Reading the interface of a nanobody against a bacterial SnoaL-like domain protein

The surface that this nanobody covered on its target, a bacterial SnoaL-like domain protein, comprised one face of a helix, a proline-containing loop and the edge of the nearby strands. All structures and outcomes described here came from computational prediction, and real binding may differ.

Target sequence: MTERYGNADQLRSIDKIRDDHVMALNSGDADAWVAQFADDGVQMPPNAPENVGKTQIGQWSAGFLSTFKVQFELDVDEVRVIGDWAFERGDYVIGLNPVAGGPSMGERGKYITIYHYGDRNGWRIARDIWNSNNPLSA

Starting binder: EVQLVESGGGLVQTGDSLRLSCAASGSDTSGFEMAWFRQAPGKQRELVARVFYNGATDYADFAKVRFTISRDTAKQTVYLQMSSLRPEDTAVYYCAVFLFIVSYWGQGTQVTVSS

In silico complex, binder last:
């Protein structure tokens, strides 16, 4: 059951960004994925340094999507809009198929996405952090 | 699986230069982000520099002027050229590779800078 707090237009805008973000991953479109971030966005992948700004986020995503064909699903638990900010949390399932061949991998995990409303572009992803529910590999 | 072995550490004087090497083996690392971190006694491990899959680099503020990361894809080796070394650069330096959902780390190489 998804908890939603905000006016309908704000929540629809956030839903659109999430859907475009998910579609970009599933289609391997690194540019479309990066476009969902604010110019000063920060991405925080697990077990790695954070990526600050669209340039670093783009380098990460281009490397990621050139390496793996991705199957990605979200299950949103909560979305809350507070002024020009919003946060969202939920669960994800991801499958990763190496483009060069080799064993597929995947995981289930949880995430928080923070959105910010800017004058020029509307809502965008300001912060993105996630981690796996699985124990670390040996 | 990736194995990382650092080398090139040692005892040097303030103002000296030192080049660290990190040799990767097991799997091809050319498509992945690699980095140098350091950990001084009593401090948390901190990023020094990283090189992305396409060769672009990113440096911590303290390293921007004095340190250079580079990569030899053919040798599966990443380097850290350190210059104008100071006592506060004394640390164990670790090499890492980030395969997106998993990371691998070397055992570290000690750098000690005397005054």
């Amino acid at each position: 059951m998804t908890e939603r707090y905000g006016n309908a237009d704000q929540l629809r805008s956030i839903d659109k960004i999430r859907d475009d973000h998910v579609m970009a991953l599933n289609s391997g479109d690194a540019d479309a994925w990066v476009a969902q971030f604010a110019d000063d966005g920060v991405q925080m992948p697990p077990n790695a340094p954070e990526n600050v700004g669209k340039t670093q986020i783009g380098q990460w995503s281009a490397g990621f999507l050139s390496t793996f064909k991705v199957q990605f699903e979200l299950d949103v638990d909560e979305v809350r809009v507070i002024g020009d900010w919003a946060f969202e949390r939920g669960d994800y399932v991801i499958g990763l198929n190496p483009v060069a061949g080799g064993p597929s991998m995947g995981e289930r995990g949880k995430y928080i996405t923070i959105y910010h409303y800017g004058d020029r572009n509307g809502w965008r992803i300001a912060r993105d952090i996630w981690n796996s529910n699985n124990p670390l590999s040996a | 699986e990736v194995q990382l072995v650092e080398s090139g550490g040692g005892l040097v004087q303030t103002g000296d230069s030192l080049r660290l090497s990190c040799a990767a083996s097991g799997s091809d690392t050319s498509g992945f982000e690699m980095a140098w971190f350091r950990q001084a006694p009593g401090k948390q491990r901190e990023l020094v520099a990283r090189v992305f899959y396409n060769g672009a680099t990113d440096y911590a503020d303290f390293a921007k002027v004095r340190f250079t990361i580079s990569r030899d894809t053919a040798k599966q080796t990443v380097y850290l050229q350190m210059s104008s070394l100071r006592p506060e650069d004394t640390a164990v330096y670790y090499c890492a590779v980030f395969l997106f959902i998993v990371s691998y780390w070397g055992q570290g190489t000690q750098v000690t800078v005397s005054s």

Residues are numbered sequentially along each chain, without an antibody numbering scheme. At the start, the binder's Phe37, Leu47 and Phe98 gathered around Pro49 in the target's loop, and its Arg50 made hydrogen bonds close by. Its Phe32, Phe52, Tyr53 and Phe100 lay along the target's helix. Each trial made substitutions in the template, meaning the best design up to that point.

Trial 1 changed phenylalanine 100 to valine in CDR3, and this binder was predicted to outperform the template. The phenylalanine had rested against the target's Trp60, Gly63, Phe64 and Phe68. Valine kept Phe64 and reached Leu96 on a strand, suggesting that a compact side chain settled more easily among these hydrophobic residues. This design became the template.

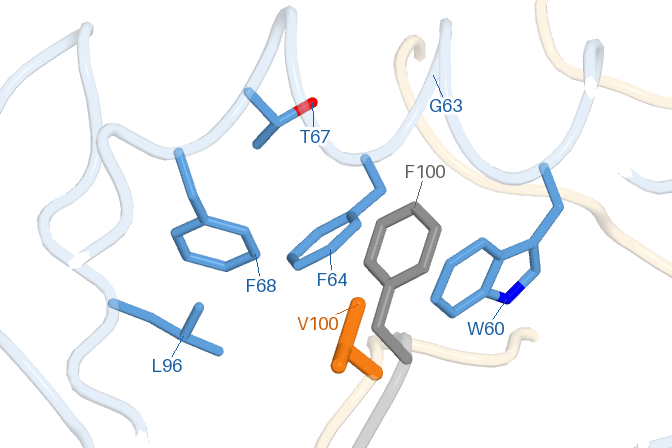
Phenylalanine 100 to valine near the target's Trp60, Phe64 and Leu96, with the old side chain gray, the new one orange and target residues blue. Throughout, dashed lines are the polar contacts of just the one model drawn; a bond that most other predictions lack is treated as absent in the text.

In trial 2, given glycine 31 to tryptophan and phenylalanine 98 to glutamine, the binder was expected to bind far worse. No reliable pose emerged. Gly31 had only grazed the target's helix, while Phe98 had covered its Asn47, Ala48 and Pro49. Crowding at the helix or loss of the ring against the loop could have been responsible. The template was unchanged.

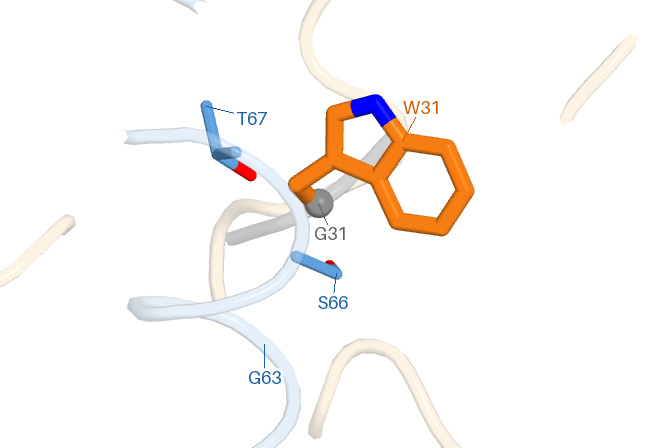
Glycine 31 to tryptophan, overlaid on the earlier design's pose, near the target's Gly63, Ser66 and Thr67.

In trial 3, there was reason to expect that alanine 56 to leucine with valine 102 to arginine made binding stronger. In CDR2, alanine had scarcely reached the target's Gln59, whereas leucine lay across Thr55, Gln56 and Gln59. Neither residue at binder position 102 held a steady contact. Leucine's added coverage was a plausible explanation, though it was not tested alone. Both substitutions were carried forward.

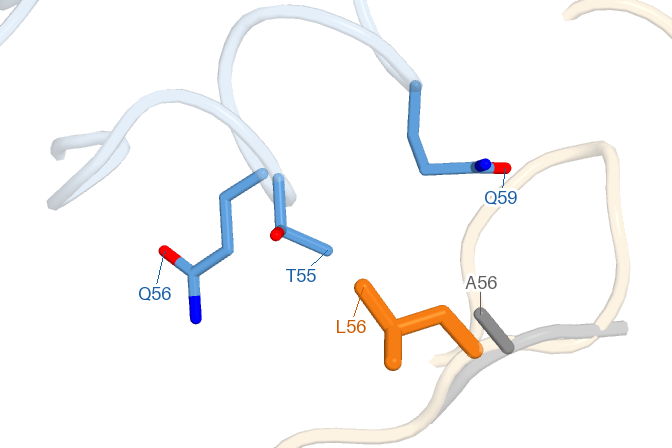
Alanine 56 to leucine beside the target's Thr55, Gln56 and Gln59.

Trial 4 combined tyrosine 53 to aspartate with aspartate 58 to alanine, and the variant was predicted to fall far below the template. It could not be placed with confidence. Tyr53 had covered the target's Ala62 and Gly63, a flat, nonpolar spot probably ill suited to a short charged group. Asp58 had only brushed the target's Gln56, but its removal may also have mattered.

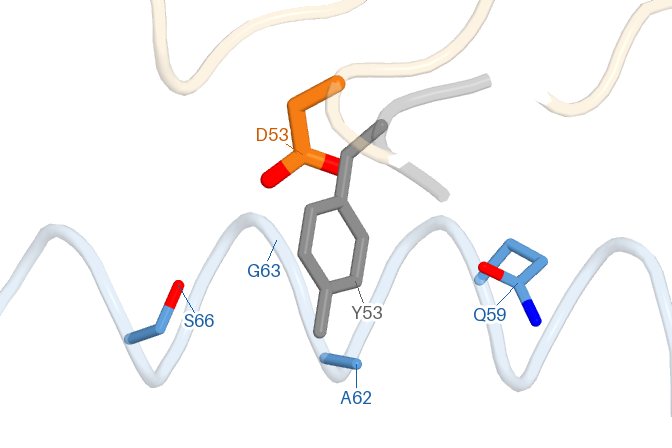
Tyrosine 53 to aspartate near the target's Gln59, Ala62, Gly63 and Ser66.

With tyrosine 53 to phenylalanine and serine 103 to isoleucine, the binder in trial 5 was expected to bind far worse. Its position on the target was again uncertain. Phenylalanine retained the ring that had faced the target's Ala62 and Gly63, and Ser103 had been only lightly in touch with its Asn47. Each substitution removed a hydroxyl and isoleucine added bulk, but the contacts did not single out a cause.

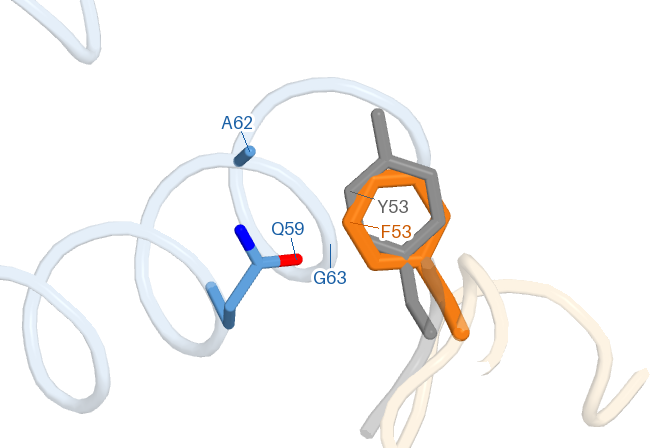
Tyrosine 53 to phenylalanine near the target's Gln59, Ala62 and Gly63.

For trial 6, phenylalanine 32 to leucine with valine 100 to proline was expected to strengthen binding. Leu32 kept the target's Thr67 but gave up Phe68, and the binder's Leu99 now lay against Phe68 and Met105. Valine in the template had touched the target's Trp60 and Phe64. Proline added Leu96 and a backbone hydrogen bond to Trp130, perhaps by holding CDR3 in a suitable shape. The binder's Phe52 also reached Trp60. This design became the template.

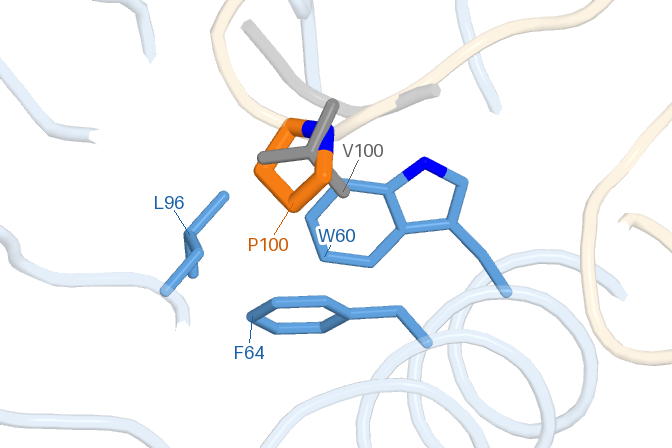
Valine 100 to proline among the target's Trp60, Phe64 and Leu96.

Trial 7 made proline 100 to valine and arginine 102 to serine, and the resulting binder underperformed the template in the prediction. Valine touched the target's Trp60, Phe64 and Trp130, but lacked proline's hydrogen bond and its contact with Leu96. Serine lost arginine's faint contact with the target's Met105 and Gly106, and the binder's Ser103 lost a hydrogen bond to the backbone of Asn47. This fitted a role for proline without isolating it.

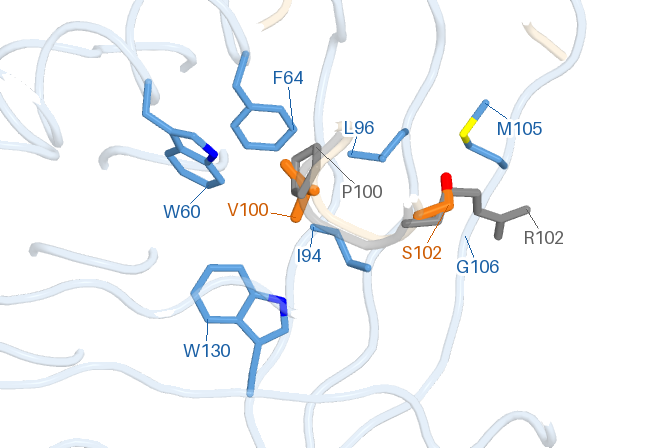
Proline 100 to valine and arginine 102 to serine near the target's Trp60, Phe64, Met105 and Trp130.

In trial 8, a binder given leucine 32 to proline and isoleucine 101 to tyrosine was expected to bind worse. Pro32 only skimmed the target's Thr67, where leucine had rested. Ile101 had spanned the target's Leu96, Met105, Gly106 and Glu107, while tyrosine gained Ile94 but left Met105 and Gly106. Either change could have loosened the fit.

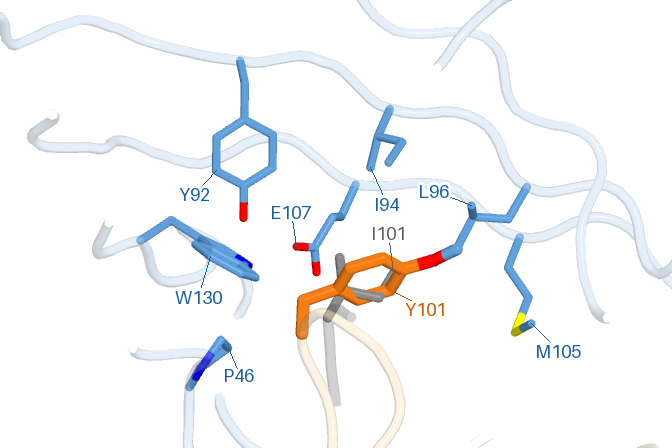
Isoleucine 101 to tyrosine near the target's Ile94, Leu96, Met105 and Glu107.

Trial 9 gave reason to expect that leucine 32 to phenylalanine alone made binding much weaker. The ring kept the target's Thr67 and regained Phe68, but the binder's Leu99 lost Phe68 and Met105, and its Phe52 lost Trp60. The larger side chain apparently gained a contact at its neighbours' expense, which suggested that leucine had contributed in trial 6.

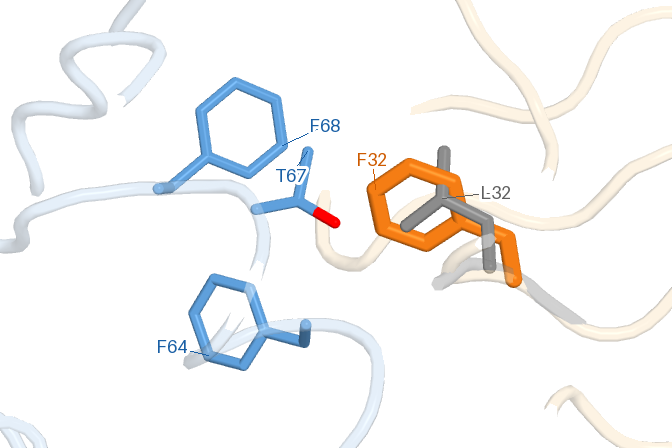
Leucine 32 to phenylalanine beside the target's Phe64, Thr67 and Phe68.

In trial 10, the binder bearing arginine 50 to glycine was predicted to perform far worse than the template. Arginine had hydrogen-bonded to the target's Asn51, Gln56 and the backbone of Glu50, while glycine held no lasting contact. A long side chain with several hydrogen-bond donors seemed well suited to bridging this loop and the helix.

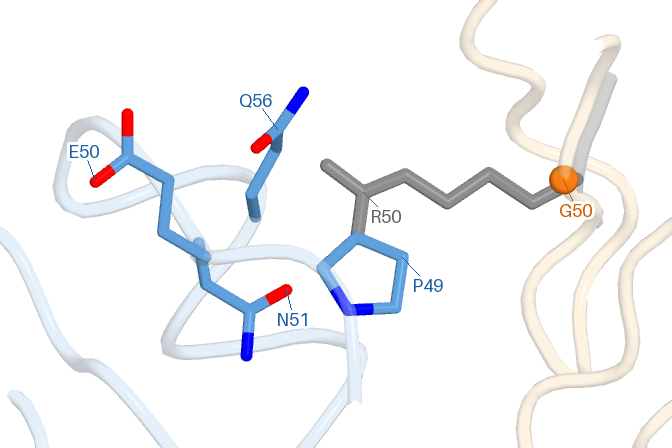
Arginine 50 to glycine near the target's Pro49, Glu50, Asn51 and Gln56.

Given tyrosine 53 to proline and leucine 56 to tyrosine in trial 11, the binder was predicted to bind less well. Pro53 kept the target's Gly63 but lost Ala62, and Tyr56 kept Thr55 and Gln56 but lost Gln59. Both covered less of the helix, so the cost could not be assigned to either.

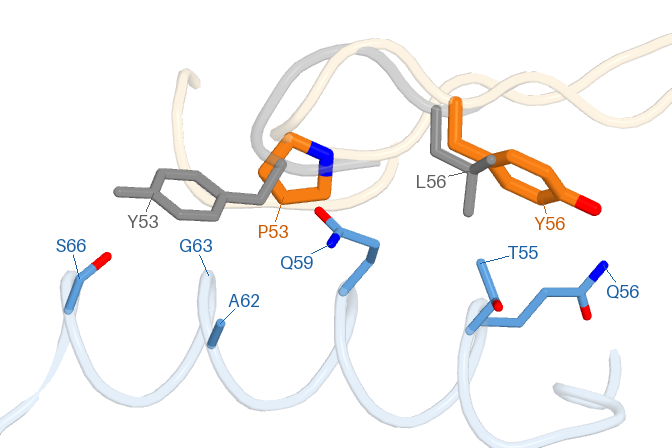
Tyrosine 53 to proline and leucine 56 to tyrosine along the target's Thr55, Gln56, Gln59, Ala62 and Gly63.

In trial 12, arginine 50 to glycine together with leucine 56 to methionine was expected to weaken binding greatly. Methionine preserved leucine's contacts with the target's Thr55, Gln56 and Gln59, while arginine's hydrogen bonds vanished again. Glycine alone had caused a large drop in trial 10, so little could be concluded about methionine.

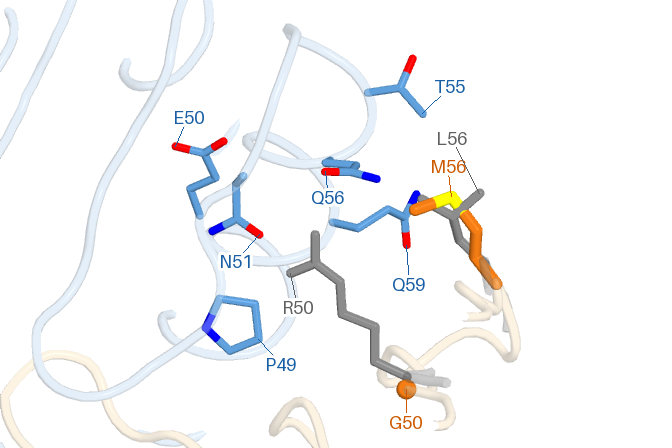
Arginine 50 to glycine and leucine 56 to methionine near the target's Glu50, Asn51, Thr55, Gln56 and Gln59.

The binder in trial 13 carried leucine 99 to proline and tyrosine 104 to arginine, and was predicted to trail the template by a wide margin. Leu99 had nestled against the target's Phe68 and Met105, whereas proline hardly reached Phe68. Arg104 lacked tyrosine's marginal contact with Met105. Lost hydrophobic packing or a reshaped CDR3 could have explained the result.

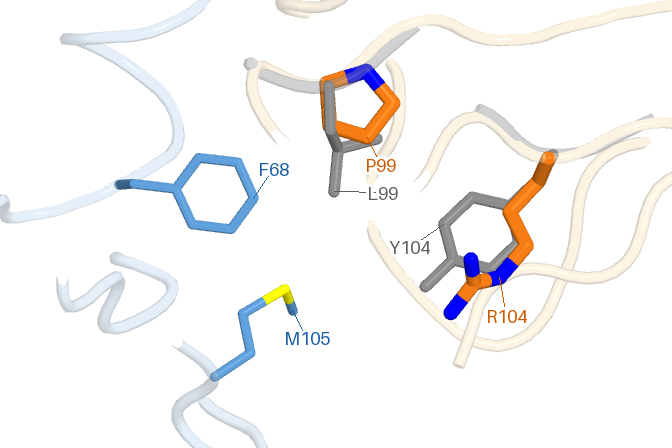
Leucine 99 to proline and tyrosine 104 to arginine near the target's Phe68 and Met105.

With leucine 32 to phenylalanine and leucine 56 to glycine in trial 14, the binder was expected to bind far worse. Phe32 again met the target's Phe68 while the binder's Leu99 lost it. Glycine left only a trace of contact with Gln59 where leucine had covered the target's helix. Because Phe32 alone had been so costly, glycine's share remained unclear.

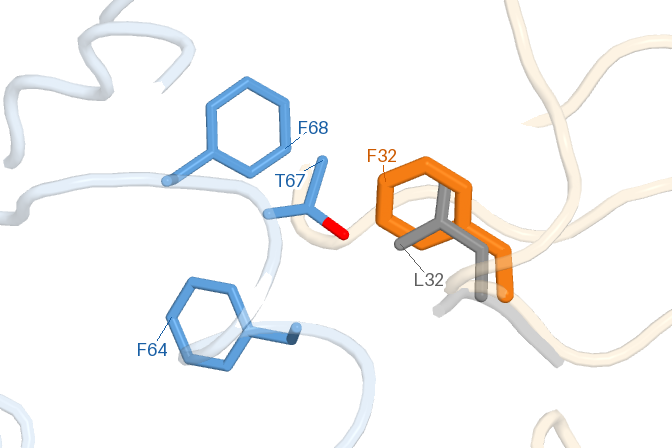
Leucine 32 to phenylalanine near the target's Phe64, Thr67 and Phe68.

In trial 15, there was reason to expect that phenylalanine 98 to leucine made binding weaker. Leucine kept the target's Ala48 but lost Pro49, and a new contact between the binder's Leu47 and Pro49 did not make up the difference. Aromatic faces pack well against proline rings, which probably favored phenylalanine here.

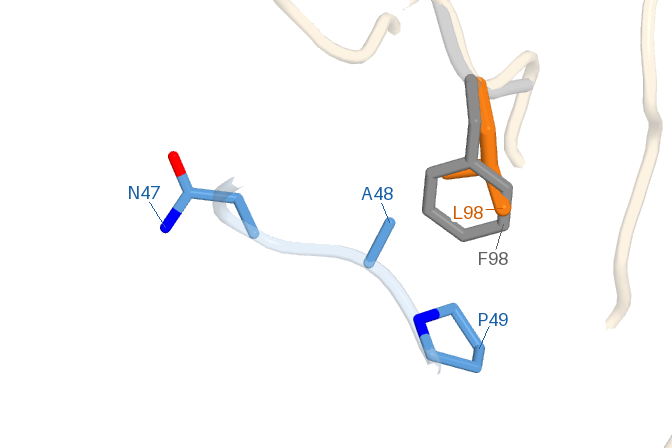
Phenylalanine 98 to leucine beside the target's Asn47, Ala48 and Pro49.

Trial 16 changed leucine 32 to isoleucine, and this binder was predicted to underperform the template. Both isomers touched the target's Thr67, but the binder's Phe52 lost Trp60 and its Ser103 lost the hydrogen bond to Asn47. Branching closer to the backbone may have shifted how the binder sat, so shape appeared to matter as well as size.

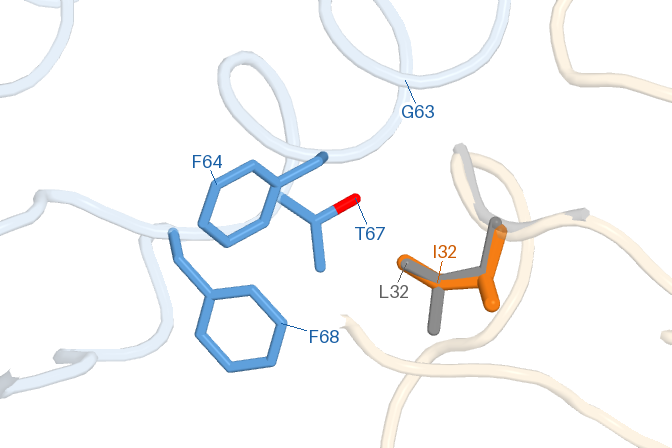
Leucine 32 to isoleucine near the target's Gly63, Phe64, Thr67 and Phe68.

In trial 17, a binder given leucine 56 to phenylalanine and proline 100 to lysine was expected to bind far worse. The prediction settled on no trustworthy arrangement. Leu56 had lain along the target's helix and Pro100 among its Trp60, Phe64 and Leu96. Burying a charge in that hydrophobic pocket would probably be costly, although the ring at position 56 may have contributed.

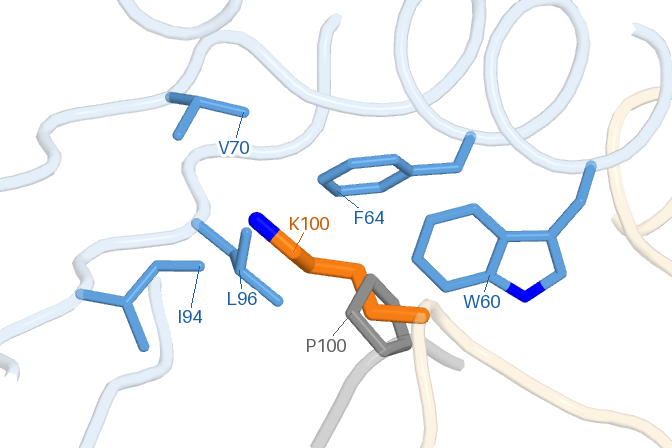
Proline 100 to lysine, overlaid on the earlier design's pose, near the target's Trp60, Phe64, Ile94 and Leu96.

In trial 18, glutamate 33 to leucine was expected to make binding neither stronger nor weaker. Glutamate had grazed the target's Pro49, Asn51 and Trp60. Leucine sat more firmly against Trp60, and the binder's Leu32 reached Phe64, but these additions brought no clear advantage, for reasons the contacts did not reveal. The substitution was not kept.

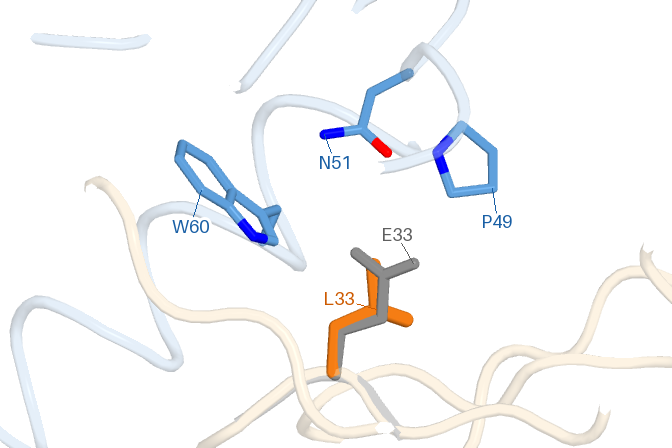
Glutamate 33 to leucine near the target's Pro49, Asn51 and Trp60.

The best design overall was the template from trial 6, with Leu32, Leu56, Pro100 and Arg102. It had a confidently modelled interface and was predicted to bind far better than the starting binder.

Final binder: EVQLVESGGGLVQTGDSLRLSCAASGSDTSGLEMAWFRQAPGKQRELVARVFYNGLTDYADFAKVRFTISRDTAKQTVYLQMSSLRPEDTAVYYCAVFLPIRSYWGQGTQVTVSS

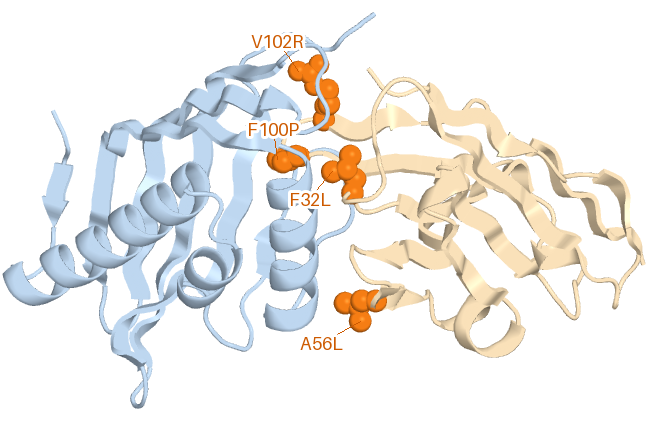
The whole final complex, with the target pale blue, the binder pale orange and the side chains that differ from the start as orange spheres.

The predictions favored a compact, nonpolar residue at binder position 100 against the target's Trp60, Phe64 and Leu96, with proline in the best design also bonding through its backbone to Trp130. On either side, the binder's Leu99 and Ile101 covered the neighbouring strands. Leucine was preferred at position 32, where it met the target's Thr67 and apparently left Phe68 free for Leu99. At the target's loop, the predictions favored arginine at binder position 50 for hydrogen bonds and an aromatic ring at 98 against Pro49. The binder's Phe52, Tyr53 and Leu56 covered the helix, though none was tested alone.

The clearest things to avoid were removing the binder's Arg50, putting phenylalanine or isoleucine at 32, and trading the ring at 98 for leucine. On the less certain evidence of paired substitutions, the predictions also argued against a charge at 100, proline at 99 and replacing Tyr53. Throughout, an added contact was no guarantee of better predicted binding, especially when neighbouring residues lost theirs.